The target was an OmpA family protein from Pseudomonadota, possibly a single domain of it, and the binder was a 90-residue minibinder.

Target sequence: MSSIEAIKSELGATETARGTLVALPGDVLFDFDKADIRPSARPILAKLAQLIESEKPGSISIEGHTDSKGDESYNDRLSLARARAVRDFLKDVHQVPGDTMKATGLGEDRPTAPNANPDGSDDEQGRQQNRRVEIVLGDG

Starting binder: QSYSSSAYRNLGMLRMLQALNEEKRRAGGDKELRKKFERLLALFFKKVEELKNDERFSKMMAKLQDKLAKADEDDPEKFAEDMIEILEKI

Co-folded model of the target and the binder:
Amino acid sequence: MSSIEAIKSELGATETARGTLVALPGDVLFDFDKADIRPSARPILAKLAQLIESEKPGSISIEGHTDSKGDESYNDRLSLARARAVRDFLKDVHQVPGDTMKATGLGEDRPTAPNANPDGSDDEQGRQQNRRVEIVLGDG
Amino acid sequence: QSYSSSAYRNLGMLRMLQALNEEKRRAGGDKELRKKFERLLALFFKKVEELKNDERFSKMMAKLQDKLAKADEDDPEKFAEDMIEILEKI
């Protein structure tokens, strides 16, 4: 396995119609209700920076997501702040060109797992899966 | 990633999820209606998993798409109730 294939495997990178997708868990990147990058998240973001350097994408979309707990407009703001924090970290620490990156906050609108069970009870595991930052490496 | 019919099935699921969440946004600050949309989404995820290898998946998606195309933007509660009814009957 090449070193870049190992990085992709470690990041859980997948190929999509939009390009290479990396989904980083929010609980790994941030403390509860915070948008500051945890020091413990720096190694995985360094691996992401290595992938970016190898792929040389024409565009990078950094998309923040929350679970459905709490206020919708608060989640919109938190998700955007988190996406911006990842963008700024890649720019300031790893010299990824800022004009290639777009940070977007999608709040709770794009779940990949259920936030609740059909009977209305909480689905903690699903909510944890939804709390994430997605990075898409595209052609432009 | 797969080039099979399951890859195609995943794209249809993603587009429906986006559409359902756009309709949920129209609920605004109505917390009870938003809870109803969360139940709708939960049921959708459950049915997608239940039918992932079942020929009824296409029928389910067609019914949901038809209801979405006929949705009244001013009545998200009726939309959510109708979608739940479709999913419960499948």

The site had an acidic side, made of the target's helical Glu72 and Asp76 and its loop residues Glu108 and Asp109. From there the loop ran past Arg110 into a proline-rich, largely uncharged stretch, Pro111 to Gly120. The starting binder met this surface with helices 1 and 2. All structures were computed, not measured, so every binding effect below is a prediction.

## Design 1

The L17Y, Q18V, R25I, A42F variant was predicted to bind far worse than the start and was dropped. On binder helix 1, Arg25 had formed salt bridges with the target's Glu72, Asp76 and Asp109. Isoleucine would leave that acidic cluster without its counter-charge, a plausible cause, though the changes came together and the variant had no reliable pose to inspect.

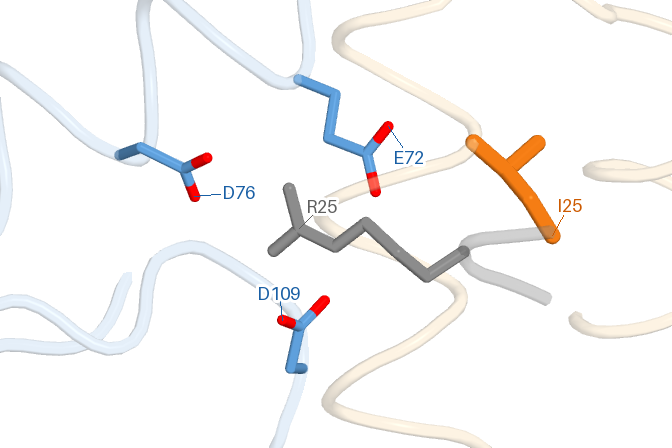
R25I laid onto the earlier pose, with the old side chain gray, the new one orange, and target Glu72, Asp76 and Asp109 blue. Each close-up shows one of several predicted models, with close polar atoms joined by dashes; only those that persist from model to model count as bonds in the text.

## Design 2

Per the model, N21Y with K24Y probably lowered affinity sharply. On helix 1, Asn21 had hydrogen-bonded to the backbone of target Asp109, and Lys24 had paired with target Glu108. No convincing complex emerged, perhaps because the tyrosines added bulk while removing a useful charge.

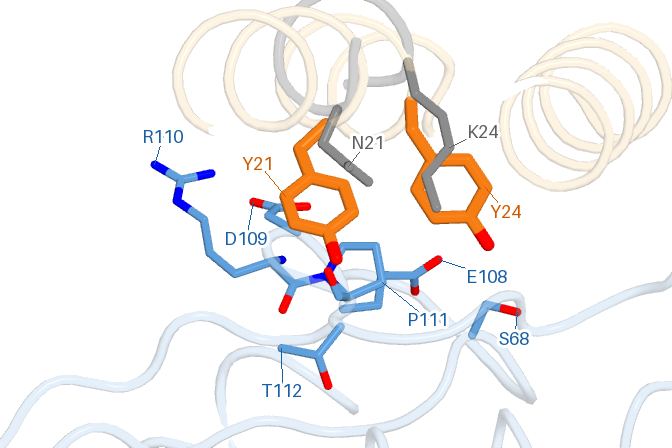
N21Y and K24Y laid onto the earlier pose, near target Glu108, Asp109 and Pro111.

## Design 3

The Q1N, R34L, A42W, K46F variant performed far worse than the start in the prediction. On helix 2, Arg34 had bridged to target Glu72 and Glu108, while the small Ala42 rested against target Asn117 and Pro118. Lost charge or crowding of the loop could each explain why no dependable pose was found.

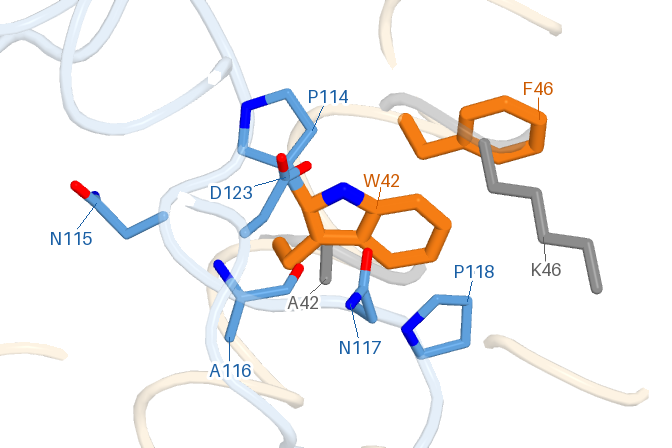
A42W and K46F beside target Pro114, Asn117, Pro118 and Asp123.

## Design 4

Predicted affinity for Q1D, L17Y, R34V, E38Q was severely compromised. Valine could not reproduce the salt bridges of binder Arg34. Binder Glu38 had hydrogen-bonded to target Asn115 while lying near the like-charged target Glu108, so neutralizing it might have eased repulsion, but any such benefit failed to rescue the complex.

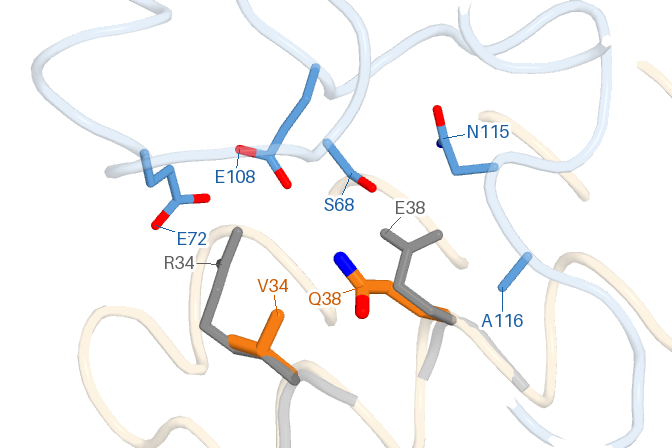
E38Q and R34V laid onto the earlier pose, near target Glu72, Glu108 and Asn115.

## Design 5

Modeled next were Q18S, R25N, A42V and F45M, which appeared to impair binding greatly. Besides removing the charge of binder Arg25, the set replaced Phe45, whose ring had reached from helix 2 to lie along target Pro111 through Pro114. Both sides of the site may have suffered, and the binder could not be placed with confidence.

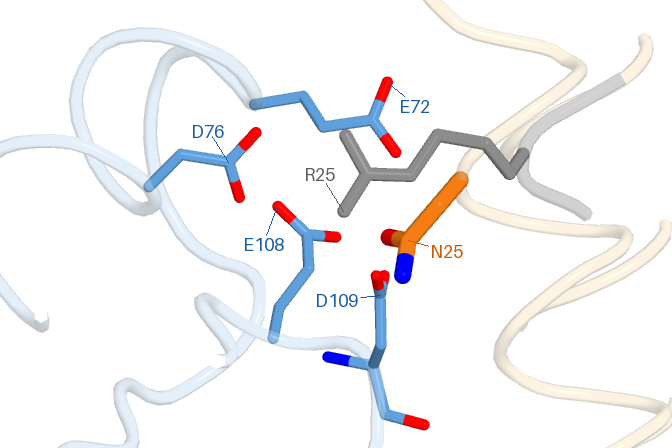
R25N laid onto the earlier pose, among target Glu72, Asp76, Glu108 and Asp109.

## Design 6

With Q18R and L41I, predicted binding was enhanced, and this became the best design so far, carrying both changes forward. Binder Arg18 lay against target Arg110, as the glutamine had, but now brought like charges together. Position 41, on helix 2, made no stable target contact before or after. Arginines can stack despite their charge, and isoleucine might have adjusted the binder's own packing, but the contacts did not explain the gain.

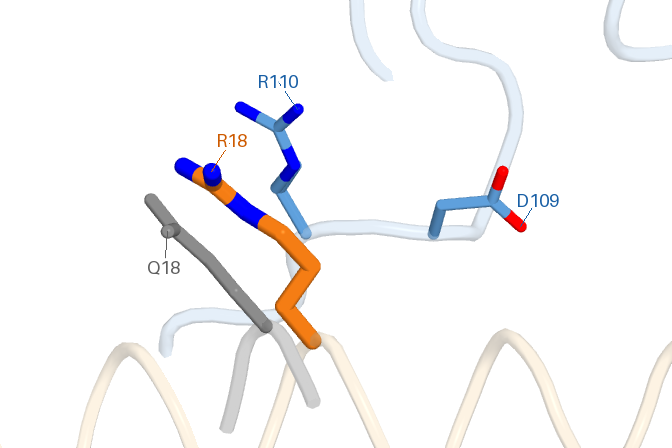
Q18R beside target Asp109 and Arg110.

## Design 7

The L17Q, K24P, L43T, K46Y variant was dropped, with computed binding far below the best design so far. Binder Leu17 had only grazed target Pro111, as binder Leu43 and Lys46 had target Pro118. K24P was the likeliest culprit, since it both removed the salt bridge to target Glu108 and put a proline in helix 1.

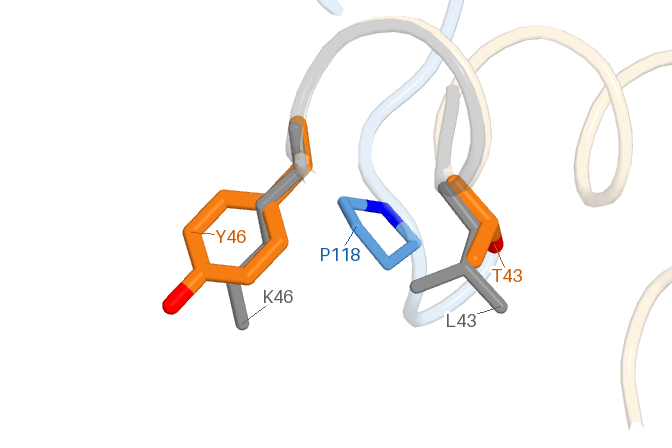
K46Y and L43T laid onto the earlier pose, near target Pro118.

## Design 8

According to the model, S4R with F45Y probably cost a great deal of affinity. Binder Ser4 had no persistent target contact, whereas Phe45 lay along target Pro111 through Pro114. An added hydroxyl might fit poorly there, though without a trustworthy pose an effect of S4R could not be excluded.

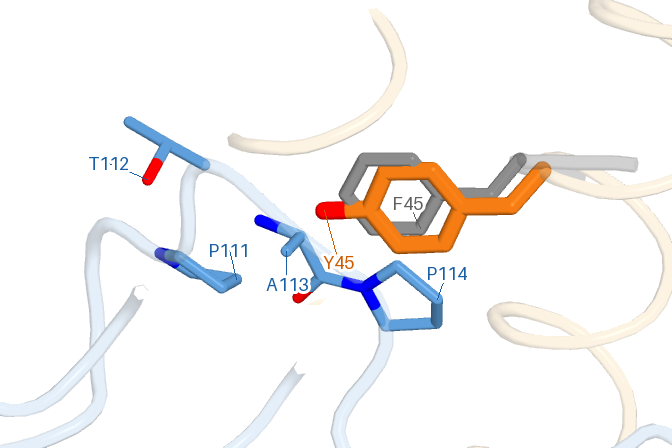
F45Y beside target Pro111, Thr112, Ala113 and Pro114.

## Design 9

The Y3F, L17I, K24M, R25L variant was predicted to perform far worse than the best design so far. Binder Lys24 had paired with target Glu108, and binder Arg25 with target Asp76 and Asp109. Methionine and leucine offer carboxylates no charge partner, which may be why no clear binding mode remained.

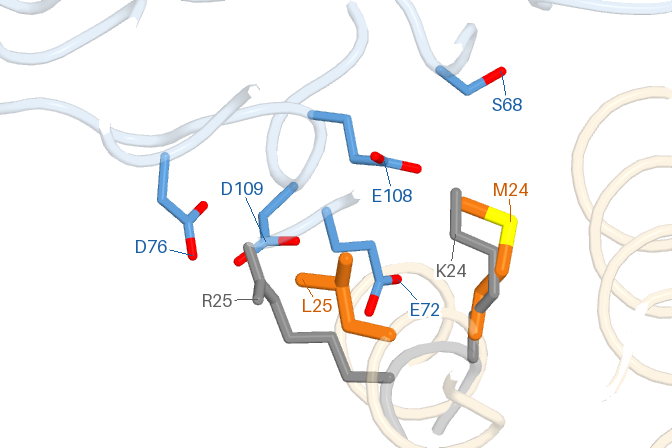
R25L and K24M laid onto the earlier pose, facing target Glu72, Asp76, Glu108 and Asp109.

## Design 10

For Y3K, Y8M, K24F and F45T, modeled affinity was heavily compromised. Neither binder tyrosine had engaged the target steadily. Suspicion therefore fell on losing binder Lys24's salt bridge and on shrinking binder Phe45 to threonine, which would cover much less of the target loop.

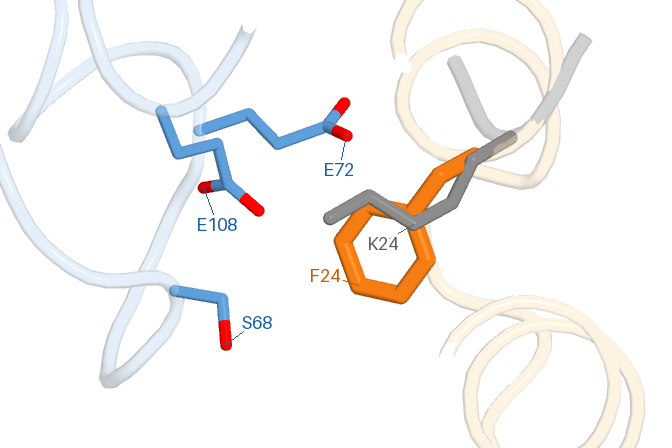
K24F laid onto the earlier pose, near target Ser68, Glu72 and Glu108.

## Design 11

Here S2K, A42G, K46A and E73P were modeled, and they appeared to enhance binding, so all were kept. Binder Ala42 had rested on target Asn117 and Pro118, whereas glycine only brushed target Pro114, Ala116 and Pro118. Binder position 46 still grazed that last proline, and positions 2 and 73 stayed without regular contacts.

The pose shifted, and binder Glu38 traded a hydrogen bond to target Ser68 for packing against it. Smaller side chains may have let helix 2 settle differently, or Pro73 may have stiffened a binder loop, but no change was isolated.

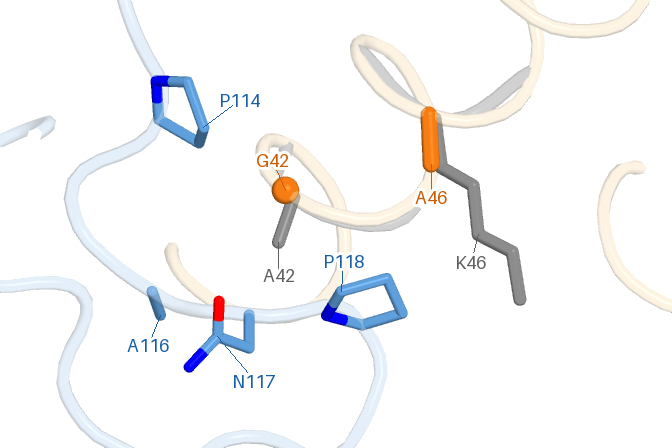
A42G and K46A beside target Pro114, Ala116, Asn117 and Pro118.

## Design 12

With S4T and L43E, expected binding was greatly diminished relative to design 11. Binder Leu43 had lightly touched target Pro118, and a carboxylate would be a poor neighbor for that nonpolar ring. So slight a contact hardly explained the size of the loss, however, and binder Ser4, despite lacking a steady contact, had now changed in two losing designs.

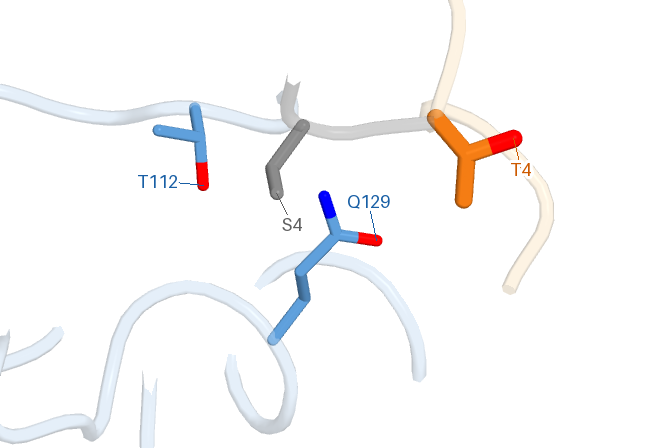
S4T laid onto the earlier pose, with target Thr112 and Gln129.

## Design 13

The L17F, N21M, G42A, A46P variant was predicted to bind far worse and was discarded. It removed the binder Asn21 amide that had bonded to target Asp109's backbone, enlarged positions 17 and 42, and put a proline within helix 2. Distortion of that helix next to binder Phe45 was a reasonable guess, but there was no reliable pose to check.

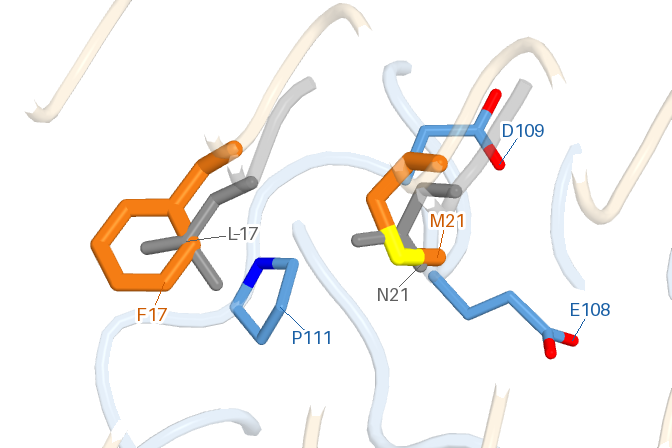
N21M and L17F beside target Glu108, Asp109 and Pro111.

## Design 14

Per the model, N21D with R34Y probably reduced affinity steeply. Aspartate put a negative charge where binder Asn21 had met target Asp109, and tyrosine gave up the salt bridges to target Glu72 and Glu108. Both would be expected to suit this acidic patch poorly.

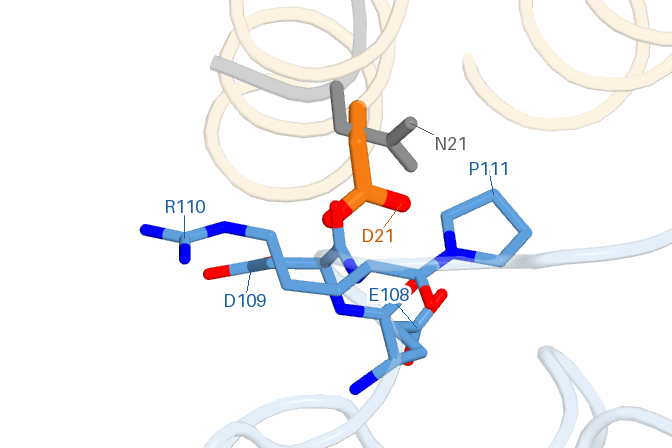
N21D laid onto the earlier pose, near target Glu108, Asp109, Arg110 and Pro111.

## Design 15

The S6T, N21M, E22R, E38D variant outperformed design 11 in the prediction and became the best design so far. Binder Met21 gave up the backbone hydrogen bond but lay across target Glu108, Asp109 and Pro111, and binder Leu17 now settled against Pro111 too. The shorter binder Asp38 hydrogen-bonded to target Ser68 instead of Asn115, while remaining near target Glu108.

Binder positions 6 and 22 made no lasting contact, although E22R may have helped through overall charge. The credit belonged to the set, which also suggested that methionine alone had not sunk design 13.

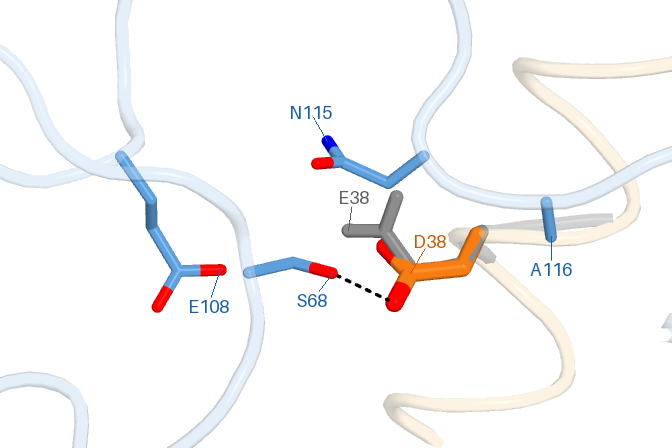
E38D beside target Ser68, Glu108, Asn115 and Ala116.

## Design 16

Computed affinity for K24R, K31R, R34T, F45T was badly compromised. The lysine-to-arginine changes preserved charge, so the threonines looked more responsible. One removed binder Arg34's bridges to target Glu72 and Glu108, and the other removed the ring covering target Thr112, Ala113 and Pro114.

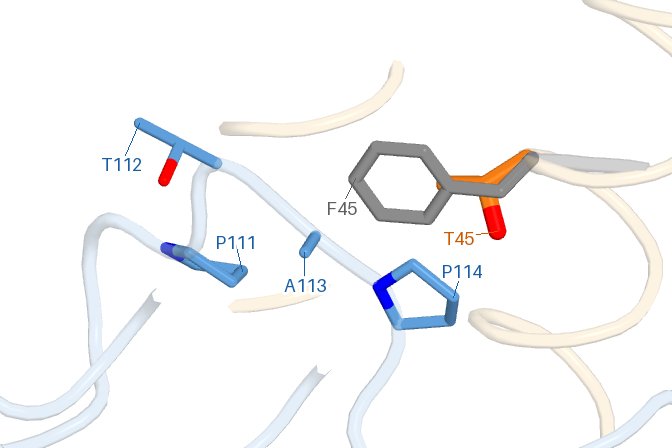
F45T laid onto the earlier pose, along target Pro111 through Pro114.

## Design 17

When M21Q and A46R were modeled, binding appeared about the same, and design 15 was retained. Binder Arg46 gained a hydrogen bond to target Asn117, packing against Pro118 and a salt bridge to Asp123, while binder Gln21 kept contact with target Asp109 and Pro111 but not Glu108.

Elsewhere, binder Arg34 reached the backbone of target Gly70 and binder Phe45 reached target Pro111. However, binder Leu17 lost its packing on that proline, Arg25 its bridge to target Glu72, and Arg39 its contact with target Asp119. The gains and losses seemingly canceled.

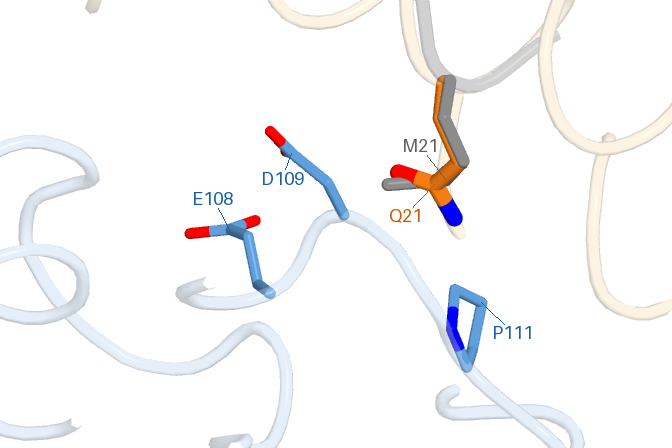
M21Q beside target Glu108, Asp109 and Pro111.

## Design 18

With L17A, M21L, D38N and G42L, predicted binding was much diminished. The first two changes shortened or branched binder side chains that had covered target Pro111, and the third altered the partner of target Ser68. Leucine at binder position 42 may also have crowded the target loop, but the uncertain pose left these possibilities unresolved.

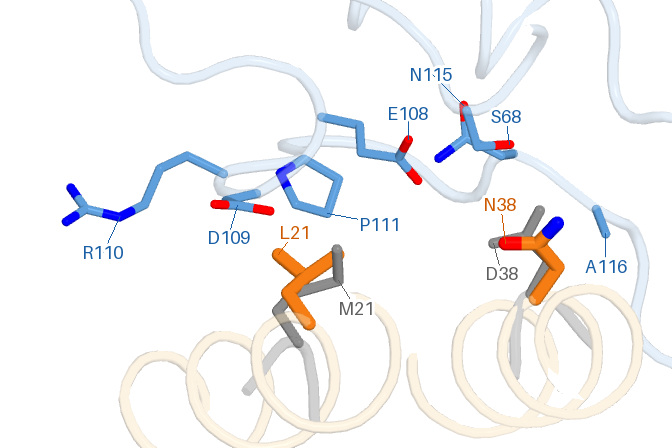
M21L and D38N laid onto the earlier pose, near target Ser68, Glu108, Asp109 and Pro111.

## Design 19

The L17F, R18E variant was predicted to bind worse and was dropped. Binder Glu18 did form a salt bridge with target Arg110, but binder Phe17 made no steady contact and binder Met21 came off target Pro111, although binder Phe45 gained contact there. The lost packing may have outweighed the new charge pair, though neither change was tested alone.

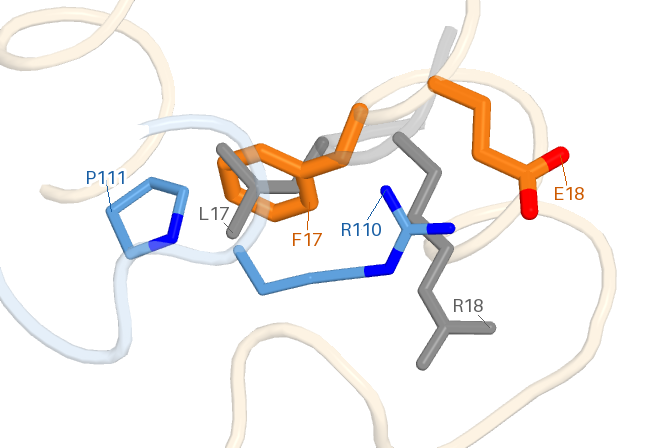
R18E and L17F beside target Arg110 and Pro111.

## The final design

Design 15 was the best overall, with a confidently modeled interface and far better predicted binding than the start. It carried Q18R and L41I from design 6, S2K, A42G, K46A and E73P from design 11, and its own S6T, N21M, E22R and E38D.

Final binder: QKYSSTAYRNLGMLRMLRALMREKRRAGGDKELRKKFDRLIGLFFAKVEELKNDERFSKMMAKLQDKLAKADPDDPEKFAEDMIEILEKI

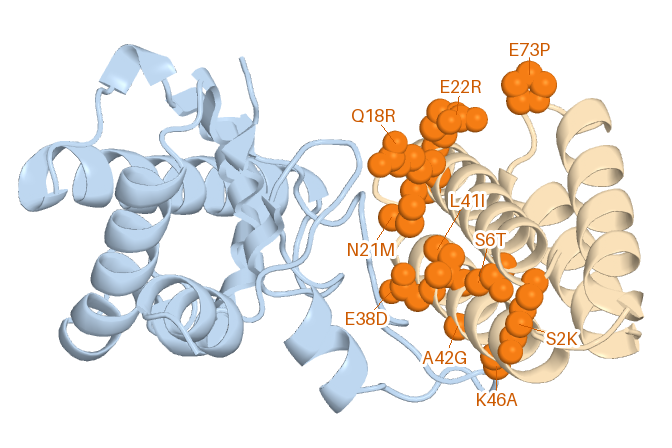
The whole final complex, with the target pale blue, the binder pale orange, and side chains that differ from the start as orange spheres.

The predictions favored positive side chains at binder positions 24, 25 and 34, facing target Glu72, Asp76, Glu108 and Asp109. Along the proline-rich loop they favored nonpolar cover, with binder Leu17 and Met21 on target Pro111, Phe45 on target Thr112 through Pro114, and Leu43 on target Pro118. Binder Arg18 against target Arg110, Asp38 bonded to target Ser68, and Arg39 bonded to the backbone of target Pro118 completed the interface, with glycine leaving room at binder position 42.

The predictions argued against neutralizing the basic cluster, replacing binder Phe45, adding bulk at position 42, placing acids at 21 or 43, or putting proline into either contacting helix. Because every design combined changes, these preferences were inferred from patterns, and the repeated losses involving the basic cluster, Phe45 and position 42 gave the firmest guidance.